Substitutions in a nanobody against a fruit fly kinase

The target is mitogen-activated protein kinase kinase kinase 7-like isoform X1, from flies of the nasuta subgroup. The sequence used here may cover just one domain.

Target sequence: MTKMVGEFYYMAPEIVEVSKYTEKCDVYSFGIILWEVMSRKKPFYNLENKTSYFILNKVIEGLRPDVNDLNDVNGIQNSAQIKMWITNCWDADPEKRPTMHELMTNFTHIV

The site spans a loop and helix near the start of this chain and another helix near its middle, mixing hydrophobic and polar surface. The binder is a 113-residue nanobody, numbered sequentially rather than by an antibody convention.

Starting design: DVQLQASGGGSVQAGGSLRLSCVASQNIEDFLLLGWYRQVPGSQRERVALIIGDDLYYAGSVEGRFTISRDNAKNSIYLQMNNLKPEDSAVYYCRALGDFDYWGQGTQVTVSS

Predicted complex (target, then binder):
């Protein structure tokens, strides 16, 4: 249970919904991981119902980790740019997500 | 590679029952997601019933009527379908998703009025 729950938090919704998906799934996972690192919190820590099927359905419907958790972390304000990169990475539309190359090229601006 | 062989489809009248089976050529214990999808011509495949870790998912349209199960010793996944409706008519595909994404060949279910 615990191991499997952690793994699906990072899984792009199109993997579950349809048979066809691309490397943009890795960009989605990166966005969730970046949120976790920058917020210092676990995805969906504040939900009462943490069963995999509940979270999975909500993610398919648009649920994402709370971007307000990125404000004032350890005395450091995350820039609007960091928040924008995170939210772009986990866009429901894979074509709107940045490429992995774009992320790696621009990663130093996140610090 | 893992091969998935789906079976158990057929034609039934509304209100009837069918049981679908999916036999894997290898151990199914380590897959992240196991389950059944269905597809009507001209539409995308849609989730029907899934096993994700120890949790079960059912589409709202089938909840209470369909039951997914697995038998790890037989490397098999099952879908018991009760109180079938014409809108359940579709090709049903089993899936095993882990390091790789495997699909069965499909089995046709046809429910007449």
């Amino acid at each position: 249970m615990t191991k499997m729950v952690g793994e699906f938090y990072y899984m792009a919704p199109e993997i579950v919904e349809v048979s066809k998906y691309t490397e943009k799934c890795d960009v989605y996972s990166f966005g969730i991981i970046l949120w976790e690192v920058m917020s210092r919190k676990k995805p969906f820590y504040n939900l009462e119902n943490k069963t995999s099927y509940f979270i999975l359905n909500k993610v398919i419907e648009g649920l994402r980790p709370d971007v307000n958790d990125l404000n004032d972390v350890n005395g450091i304000q995350n820039s609007a740019q960091i928040k924008m990169w995170i939210t772009n990475c986990w866009d429901a539309d894979p074509e709107k997500r940045p490429t992995m190359h774009e992320l790696m090229t621009n990663f130093t601006h996140i610090v | 590679d893992v091969q998935l062989q789906a079976s158990g489809g057929g034609s039934v009248q509304a209100g009837g029952s069918l049981r679908l089976s999916c036999v894997a050529s290898q151990n199914i214990e380590d897959f992240l997601l196991l389950g059944w999808y269905r597809q009507v011509p001209g539409s995308q495949r849609e989730r029907v019933a899934l096993i994700i870790g120890d949790d079960l998912y059912y589409a709202g349209s089938v909840e209470g009527r369909f039951t997914i199960s697995r038998d790890n010793a037989k490397n098999s996944i099952y879908l018991q379908m009760n109180n079938l409706k014409p809108e359940d008519s579709a090709v049903y595909y089993c899936r095993a998703l882990g390091d790789f994404d495997y699909w069965g060949q499909g089995t046709q279910v046809t429910v007449s009025s």

At the start, the binder's CDR1 loop lies against target Met4, Met11 and Val16, and CDR2 meets the helix carrying target Ser52, Tyr53, Leu56 and Asn57. CDR3 reaches target Met11, Ile15 and Tyr21, and the framework also takes part, notably around target Val16 and Ser19. All structures and binding outcomes here are computed, not measured. Each step starts from the best design so far and is compared with it.

1. Would Leu50Tyr and Asp55Phe in CDR2, with Asp101Glu in CDR3, count as affinity-maturing? Result: No, predicted affinity stays about flat. In a shifted pose, binder Tyr50 rests on target Val16, and binder Phe55 trades hydrogen bonds with target Ser52 for packing against target Tyr53, Phe54 and Asn57. Binder Glu101 lets go of target Tyr21, while binder Arg47 exchanges its hydrogen bond to target Asn57 for a salt bridge with target Glu17. Gains and losses seem to cancel, and the starting design stays.

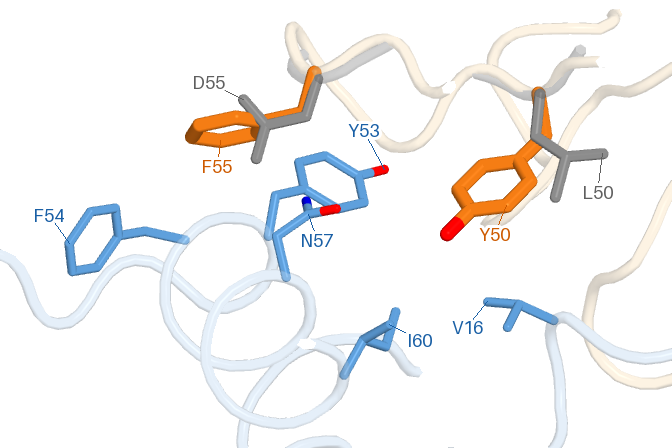
Asp55Phe and Leu50Tyr near target Val16, Tyr53, Phe54 and Asn57, with the old binder laid onto the new pose, old side chains in gray, new ones in orange and target residues in blue. Each close-up shows one of several predicted models, with close polar atoms joined by dashes; only those that persist from model to model count as bonds in the text.

2. Would Leu32Val in CDR1, Gly53Leu in CDR2 and Arg95Val in CDR3 be worth keeping? Result: No, predicted binding declines. Beforehand, binder Leu32 lies against target Met4 and Met11, binder Gly53 grazes target Met4, and binder Arg95 hydrogen-bonds to the backbone of target Ile15. Valine has less reach than leucine and lacks arginine's polar tip, which may matter, but the variant has no reliable pose to inspect.

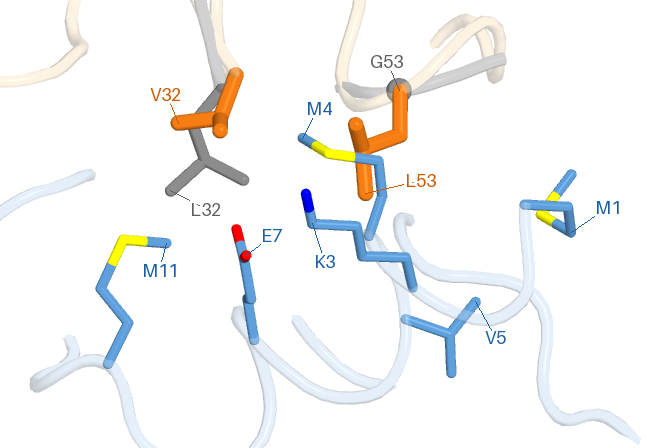
Leu32Val and Gly53Leu laid onto the earlier design's pose, near target Met4 and Met11.

3. Do Leu32Ile in CDR1, with Leu50Ser and Tyr57Arg in CDR2, strengthen the binder's hold? Result: Yes, predicted binding is far stronger, and all three are carried forward. The pose shifts, and binder Ile32 settles among target Phe8, Ser52, Tyr53 and Leu56, a largely hydrophobic patch suited to its branched side chain. Where binder Tyr57 leaned on target Tyr53 and Asn57, arginine hydrogen-bonds to that asparagine's side chain and backbone and forms a salt bridge with target Glu61. Binder Ser50 makes no lasting contact, while binder Ile52 gains packing on target Val16 and Tyr53. No single substitution can take the credit.

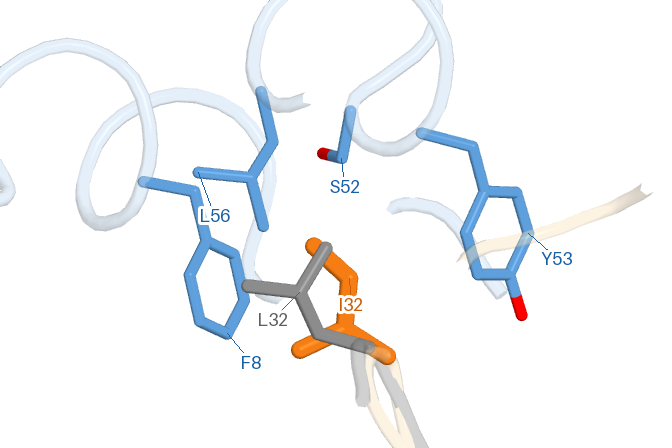
Leu32Ile among target Phe8, Ser52, Tyr53 and Leu56, with the old binder laid onto the new pose.

4. Would Glu29Asn and Leu33Tyr in CDR1, with Arg57Met in CDR2, mature affinity? Result: No, predicted affinity erodes sharply. The variant cannot be placed with confidence. Methionine cannot reproduce the polar bonds from binder Arg57 to target Asn57 and Glu61, and tyrosine may be too bulky where binder Leu33 meets target Val16. Binder Glu29 only brushes target Tyr53, so it seems a less likely cause.

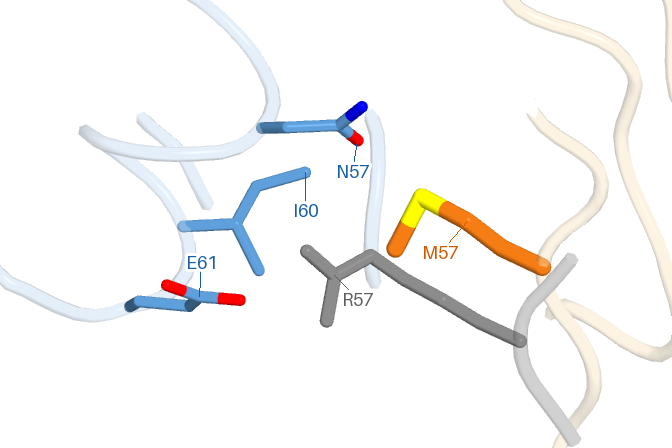
Arg57Met beside target Asn57, Ile60 and Glu61.

5. If Leu33Ser in CDR1, Ile52Leu in CDR2 and Leu97Thr in CDR3 were adopted, would they be worth keeping? Result: No, modelled binding declines steeply. No dependable pose emerges. Small polar residues replace the leucines that cover target Val16 and Met11, plausibly giving up hydrophobic packing. Binder Ile52 fits among target Val16, Tyr53, Leu56 and Asn57, so even a change in branching could also be costly.

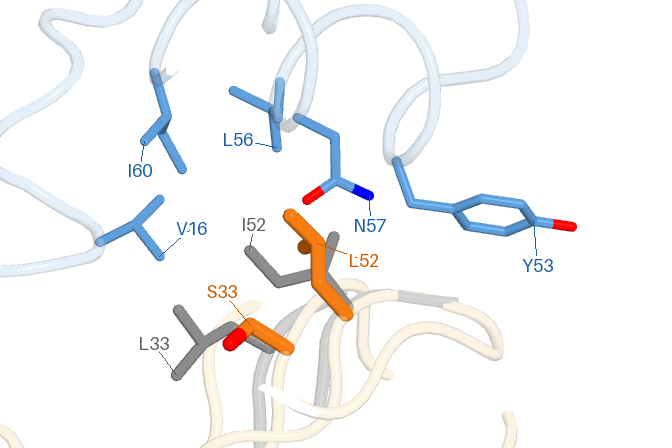
Ile52Leu and Leu33Ser near target Val16, Tyr53, Leu56 and Asn57.

6. Do Leu33Glu in CDR1, Gly53Tyr in CDR2 and Gly98Pro in CDR3 tighten the hold? Result: No, predicted binding gets far weaker. The variant's position on the target is uncertain. Glutamate would bring a charge to hydrophobic target Val16. Binder Gly53 and Gly98 just skim target Tyr53 and Phe8 respectively, and a bulky or rigid replacement may distort either loop.

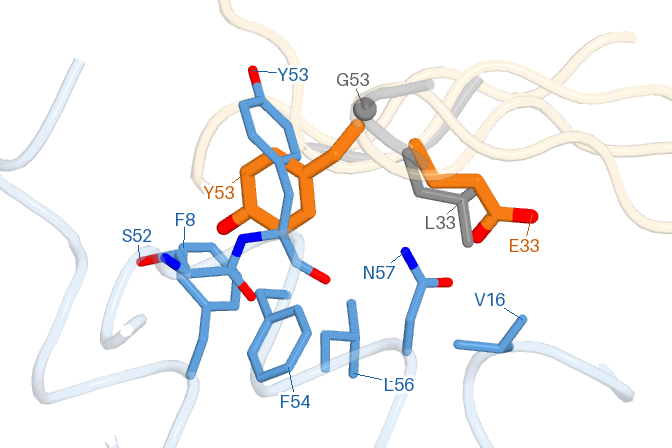
Gly53Tyr and Leu33Glu laid onto the earlier design's pose, near target Phe8, Val16 and Tyr53.

7. Would Glu29Ser alone, in CDR1, be an affinity-maturing substitution? Result: No, computed affinity stays about level, and glutamate is retained. Its faint contact with target Tyr53 disappears, as does the packing of binder Ile52 on target Val16. The glutamate side chain appears to contribute little in this pose.

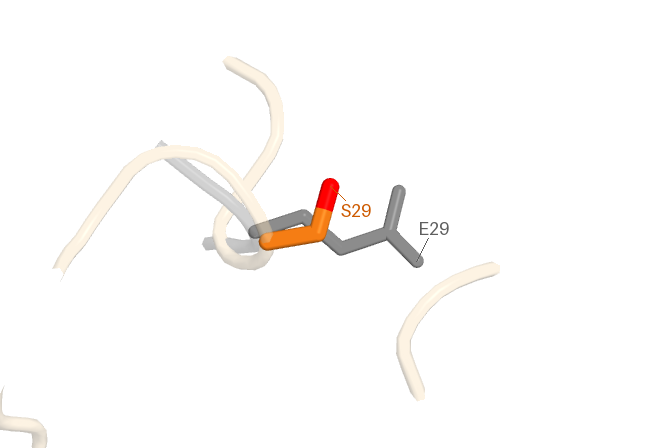
Glu29Ser, with no target residue close enough to be drawn.

8. Would Ile32Tyr in CDR1 be worth keeping for binding? Result: No, predicted binding declines with it. Tyrosine still meets target Phe8 and Ser52 but loses target Tyr53 and Leu56. The flat ring probably fits this patch less closely than the compact isoleucine.

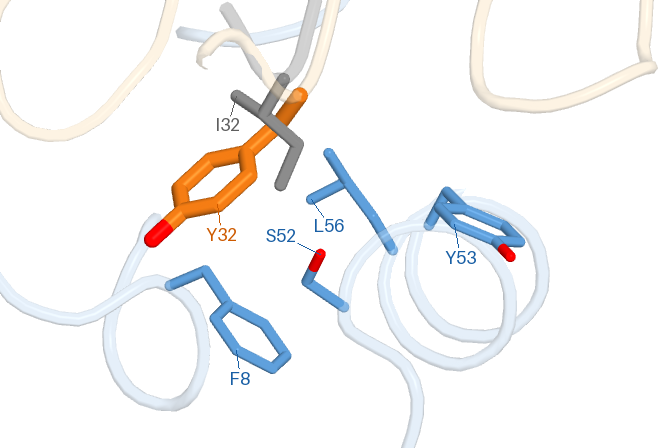
Ile32Tyr with target Phe8, Ser52, Tyr53 and Leu56.

9. Does Ile32Gln, at the same position, strengthen the hold? Result: No, modelled binding gets weaker. Glutamine keeps only the contact with target Phe8, leaving target Ser52, Tyr53 and Leu56. A flexible side chain with a polar end seems poorly matched to this mostly nonpolar surface.

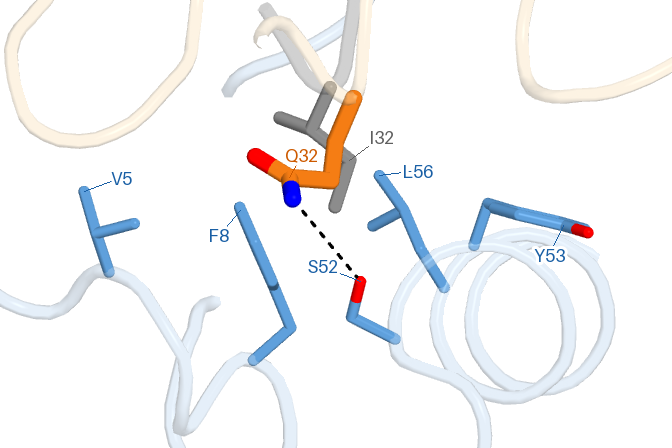
Ile32Gln with target Val5, Phe8, Ser52, Tyr53 and Leu56.

10. Would Arg57Asp in CDR2 and Arg95Leu in CDR3 count as affinity maturation? Result: No, predicted affinity erodes greatly. There is no trustworthy pose, but chemistry suggests two causes. Aspartate puts a negative charge where binder Arg57 paired with the negative target Glu61. Leucine's side chain cannot donate the hydrogen bond that binder Arg95 gave to the backbone of target Ile15.

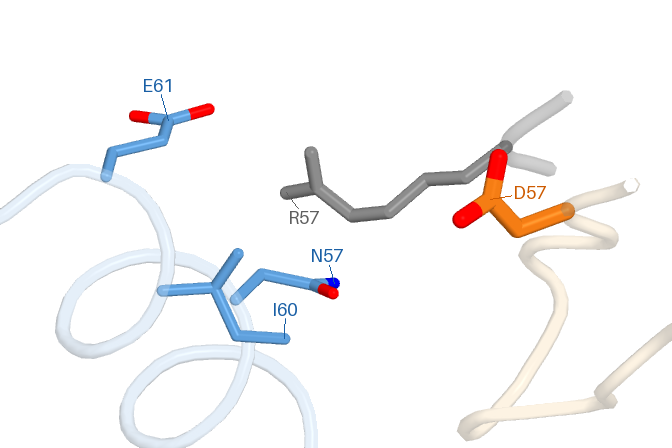
Arg57Asp beside target Asn57, Ile60 and Glu61.

11. If Gly53Ser in CDR2 and Asp99Ser in CDR3 were adopted, would they earn their place? Result: No, predicted binding declines sharply. Binder Ser53 presses on target Tyr53, which glycine only skimmed, and binder Ser99 stays peripheral, near target Met4 and Glu7. Binder Ile52 loses target Val16, but that also happens in step 7 at little cost. The contacts do not explain so large a drop.

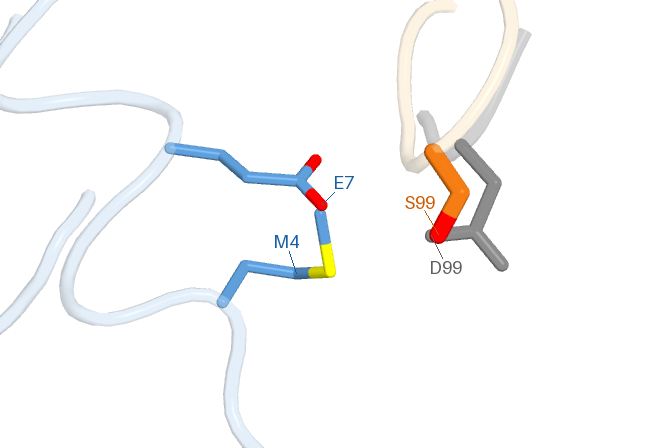
Asp99Ser near target Met4 and Glu7.

12. Do Phe31Met and Ile32Tyr in CDR1, with Arg57Ile in CDR2, strengthen the grip? Result: No, computed binding gets weaker. Binder Met31 has no stable contact, and binder Tyr32 gains target Met11 but loses target Tyr53. Binder Ile57 gives up the polar bonds to target Asn57 and Glu61, and binder Ile52 leaves target Val16 and Leu56. New CDR3 contacts with target Met4 and Val5 apparently do not compensate.

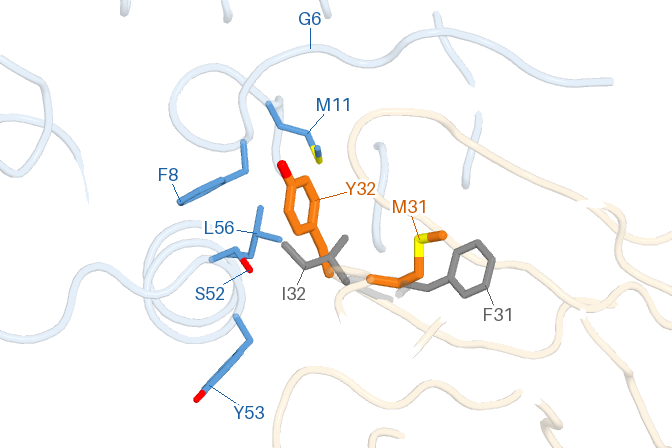
Ile32Tyr and Phe31Met near target Phe8, Met11, Ser52, Tyr53 and Leu56.

13. Would Asp55Thr in CDR2 be considered affinity-maturing? Result: Yes, it matures predicted affinity and joins the best design so far. Both residues hydrogen-bond to target Asn57 and pack against it, so these contacts do not account for the gain. One possibility is that neutral threonine keeps the bond while being easier to bury than a charged aspartate.

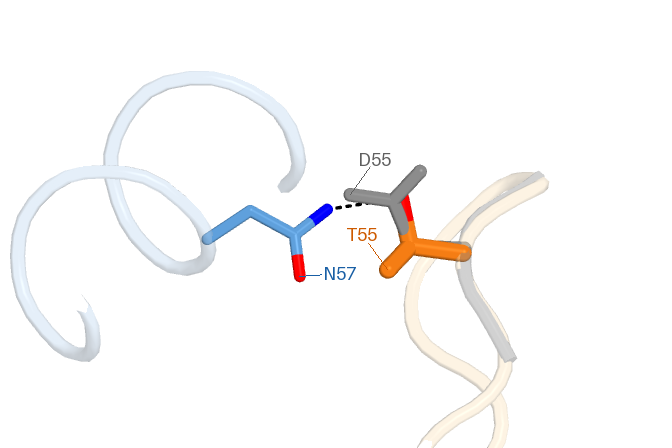
Asp55Thr beside target Asn57.

14. Would Thr55Val and Arg57Lys, both in CDR2, be worth keeping? Result: No, predicted binding declines. Valine has threonine's shape and still rests on target Asn57, but lacks the hydroxyl for a hydrogen bond. Lysine preserves the salt bridge with target Glu61 while losing arginine's hydrogen bonds to target Asn57 and its packing there and on target Ile60. Together they suggest that shape and charge alone are not enough here.

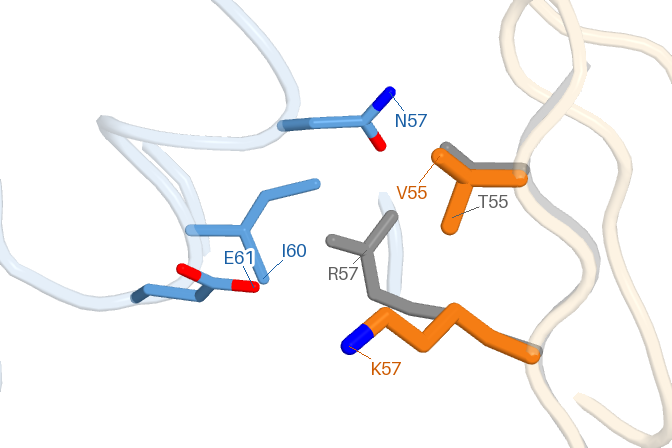
Arg57Lys and Thr55Val beside target Asn57, Ile60 and Glu61.

15. Do Leu33Trp in CDR1 and Asp99Trp in CDR3 strengthen the hold? Result: No, modelled binding gets much weaker. Binder Trp33 still meets target Val16, and binder Trp99 adds packing on target Lys3 and Met4. However, framework Arg45 and Arg47 lose their backbone hydrogen bonds to target Ser19 and Glu17 respectively, and binder Ile52 leaves target Val16. The large rings may stop the rest of the binder from seating closely.

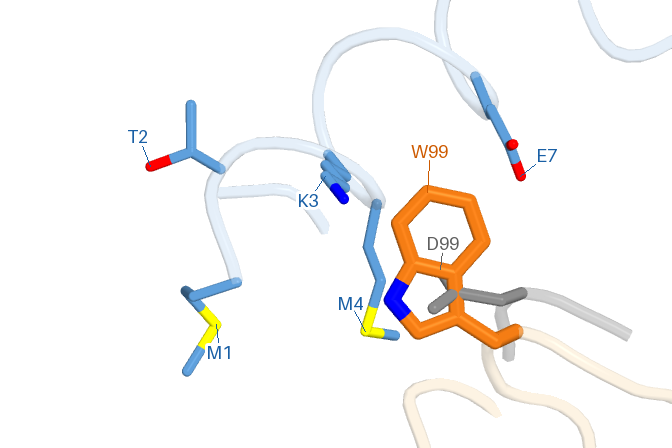
Asp99Trp near target Met1, Thr2, Lys3, Met4 and Glu7.

16. Would Leu33Val and Asp99Val, at those same positions, mature affinity? Result: Yes, predicted affinity improves, and both are kept. Binder Val33 retains target Val16, while binder Val99 only grazes target Phe8. As the pose shifts, binder Glu29 gains a backbone hydrogen bond to target Tyr53, and binder Ile32 also reaches target Met4. A shorter residue 33 may let CDR1 sit closer, though removing the charge at binder position 99 could matter too.

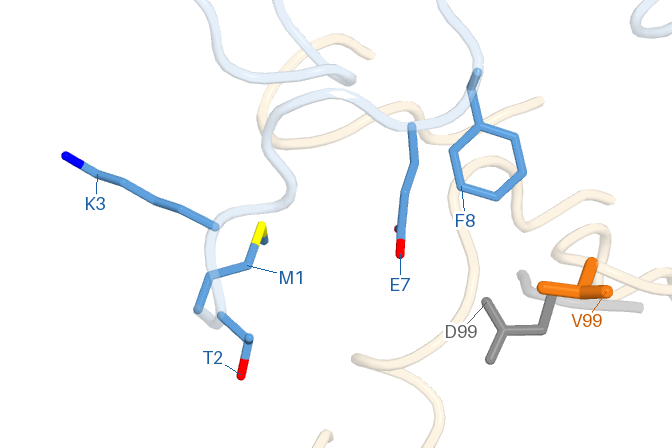
Asp99Val near target Thr2, Lys3, Glu7 and Phe8.

The best design overall comes from step 16 and carries Leu32Ile, Leu33Val, Leu50Ser, Asp55Thr, Tyr57Arg and Asp99Val. It is predicted to bind far better than the start, with a confidently modelled interface.

Final design: DVQLQASGGGSVQAGGSLRLSCVASQNIEDFIVLGWYRQVPGSQRERVASIIGDTLRYAGSVEGRFTISRDNAKNSIYLQMNNLKPEDSAVYYCRALGVFDYWGQGTQVTVSS

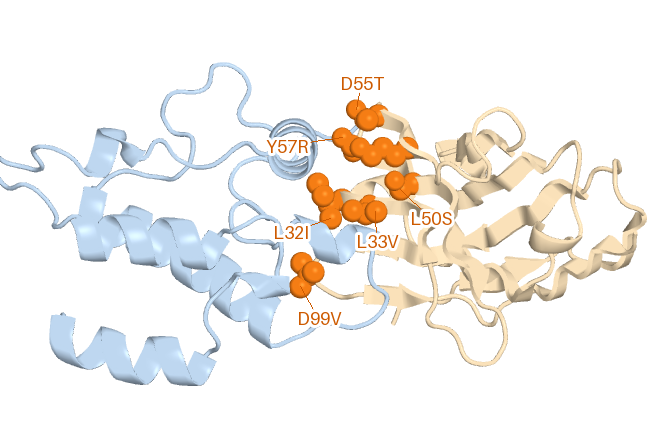
The whole final complex, with the target in pale blue, the binder in pale orange and the side chains that differ from the start as orange spheres.

What does this target want from a binder? The predictions favor compact hydrophobic side chains at the center. Isoleucine at binder position 32 covers target Met4, Phe8, Ser52, Tyr53 and Leu56. Binder Val33 and Ile52 share target Val16, and binder Leu97 covers target Met11.

Beside this patch, they favor specific polar partners: threonine at binder position 55 for target Asn57, and arginine at binder position 57 for both target Asn57 and Glu61. The final model also has binder Tyr37 and Arg95 bonding to the target backbone at Val16 and Ile15, and binder Arg47 pairing with target Glu17, though none of these is tested alone.

The predictions disfavor tyrosine or glutamine at binder position 32. Less certainly, because the substitutions come in groups, they also disfavor aromatic or polar residues at binder position 33 and replacing binder Gly53, Arg57 or Arg95.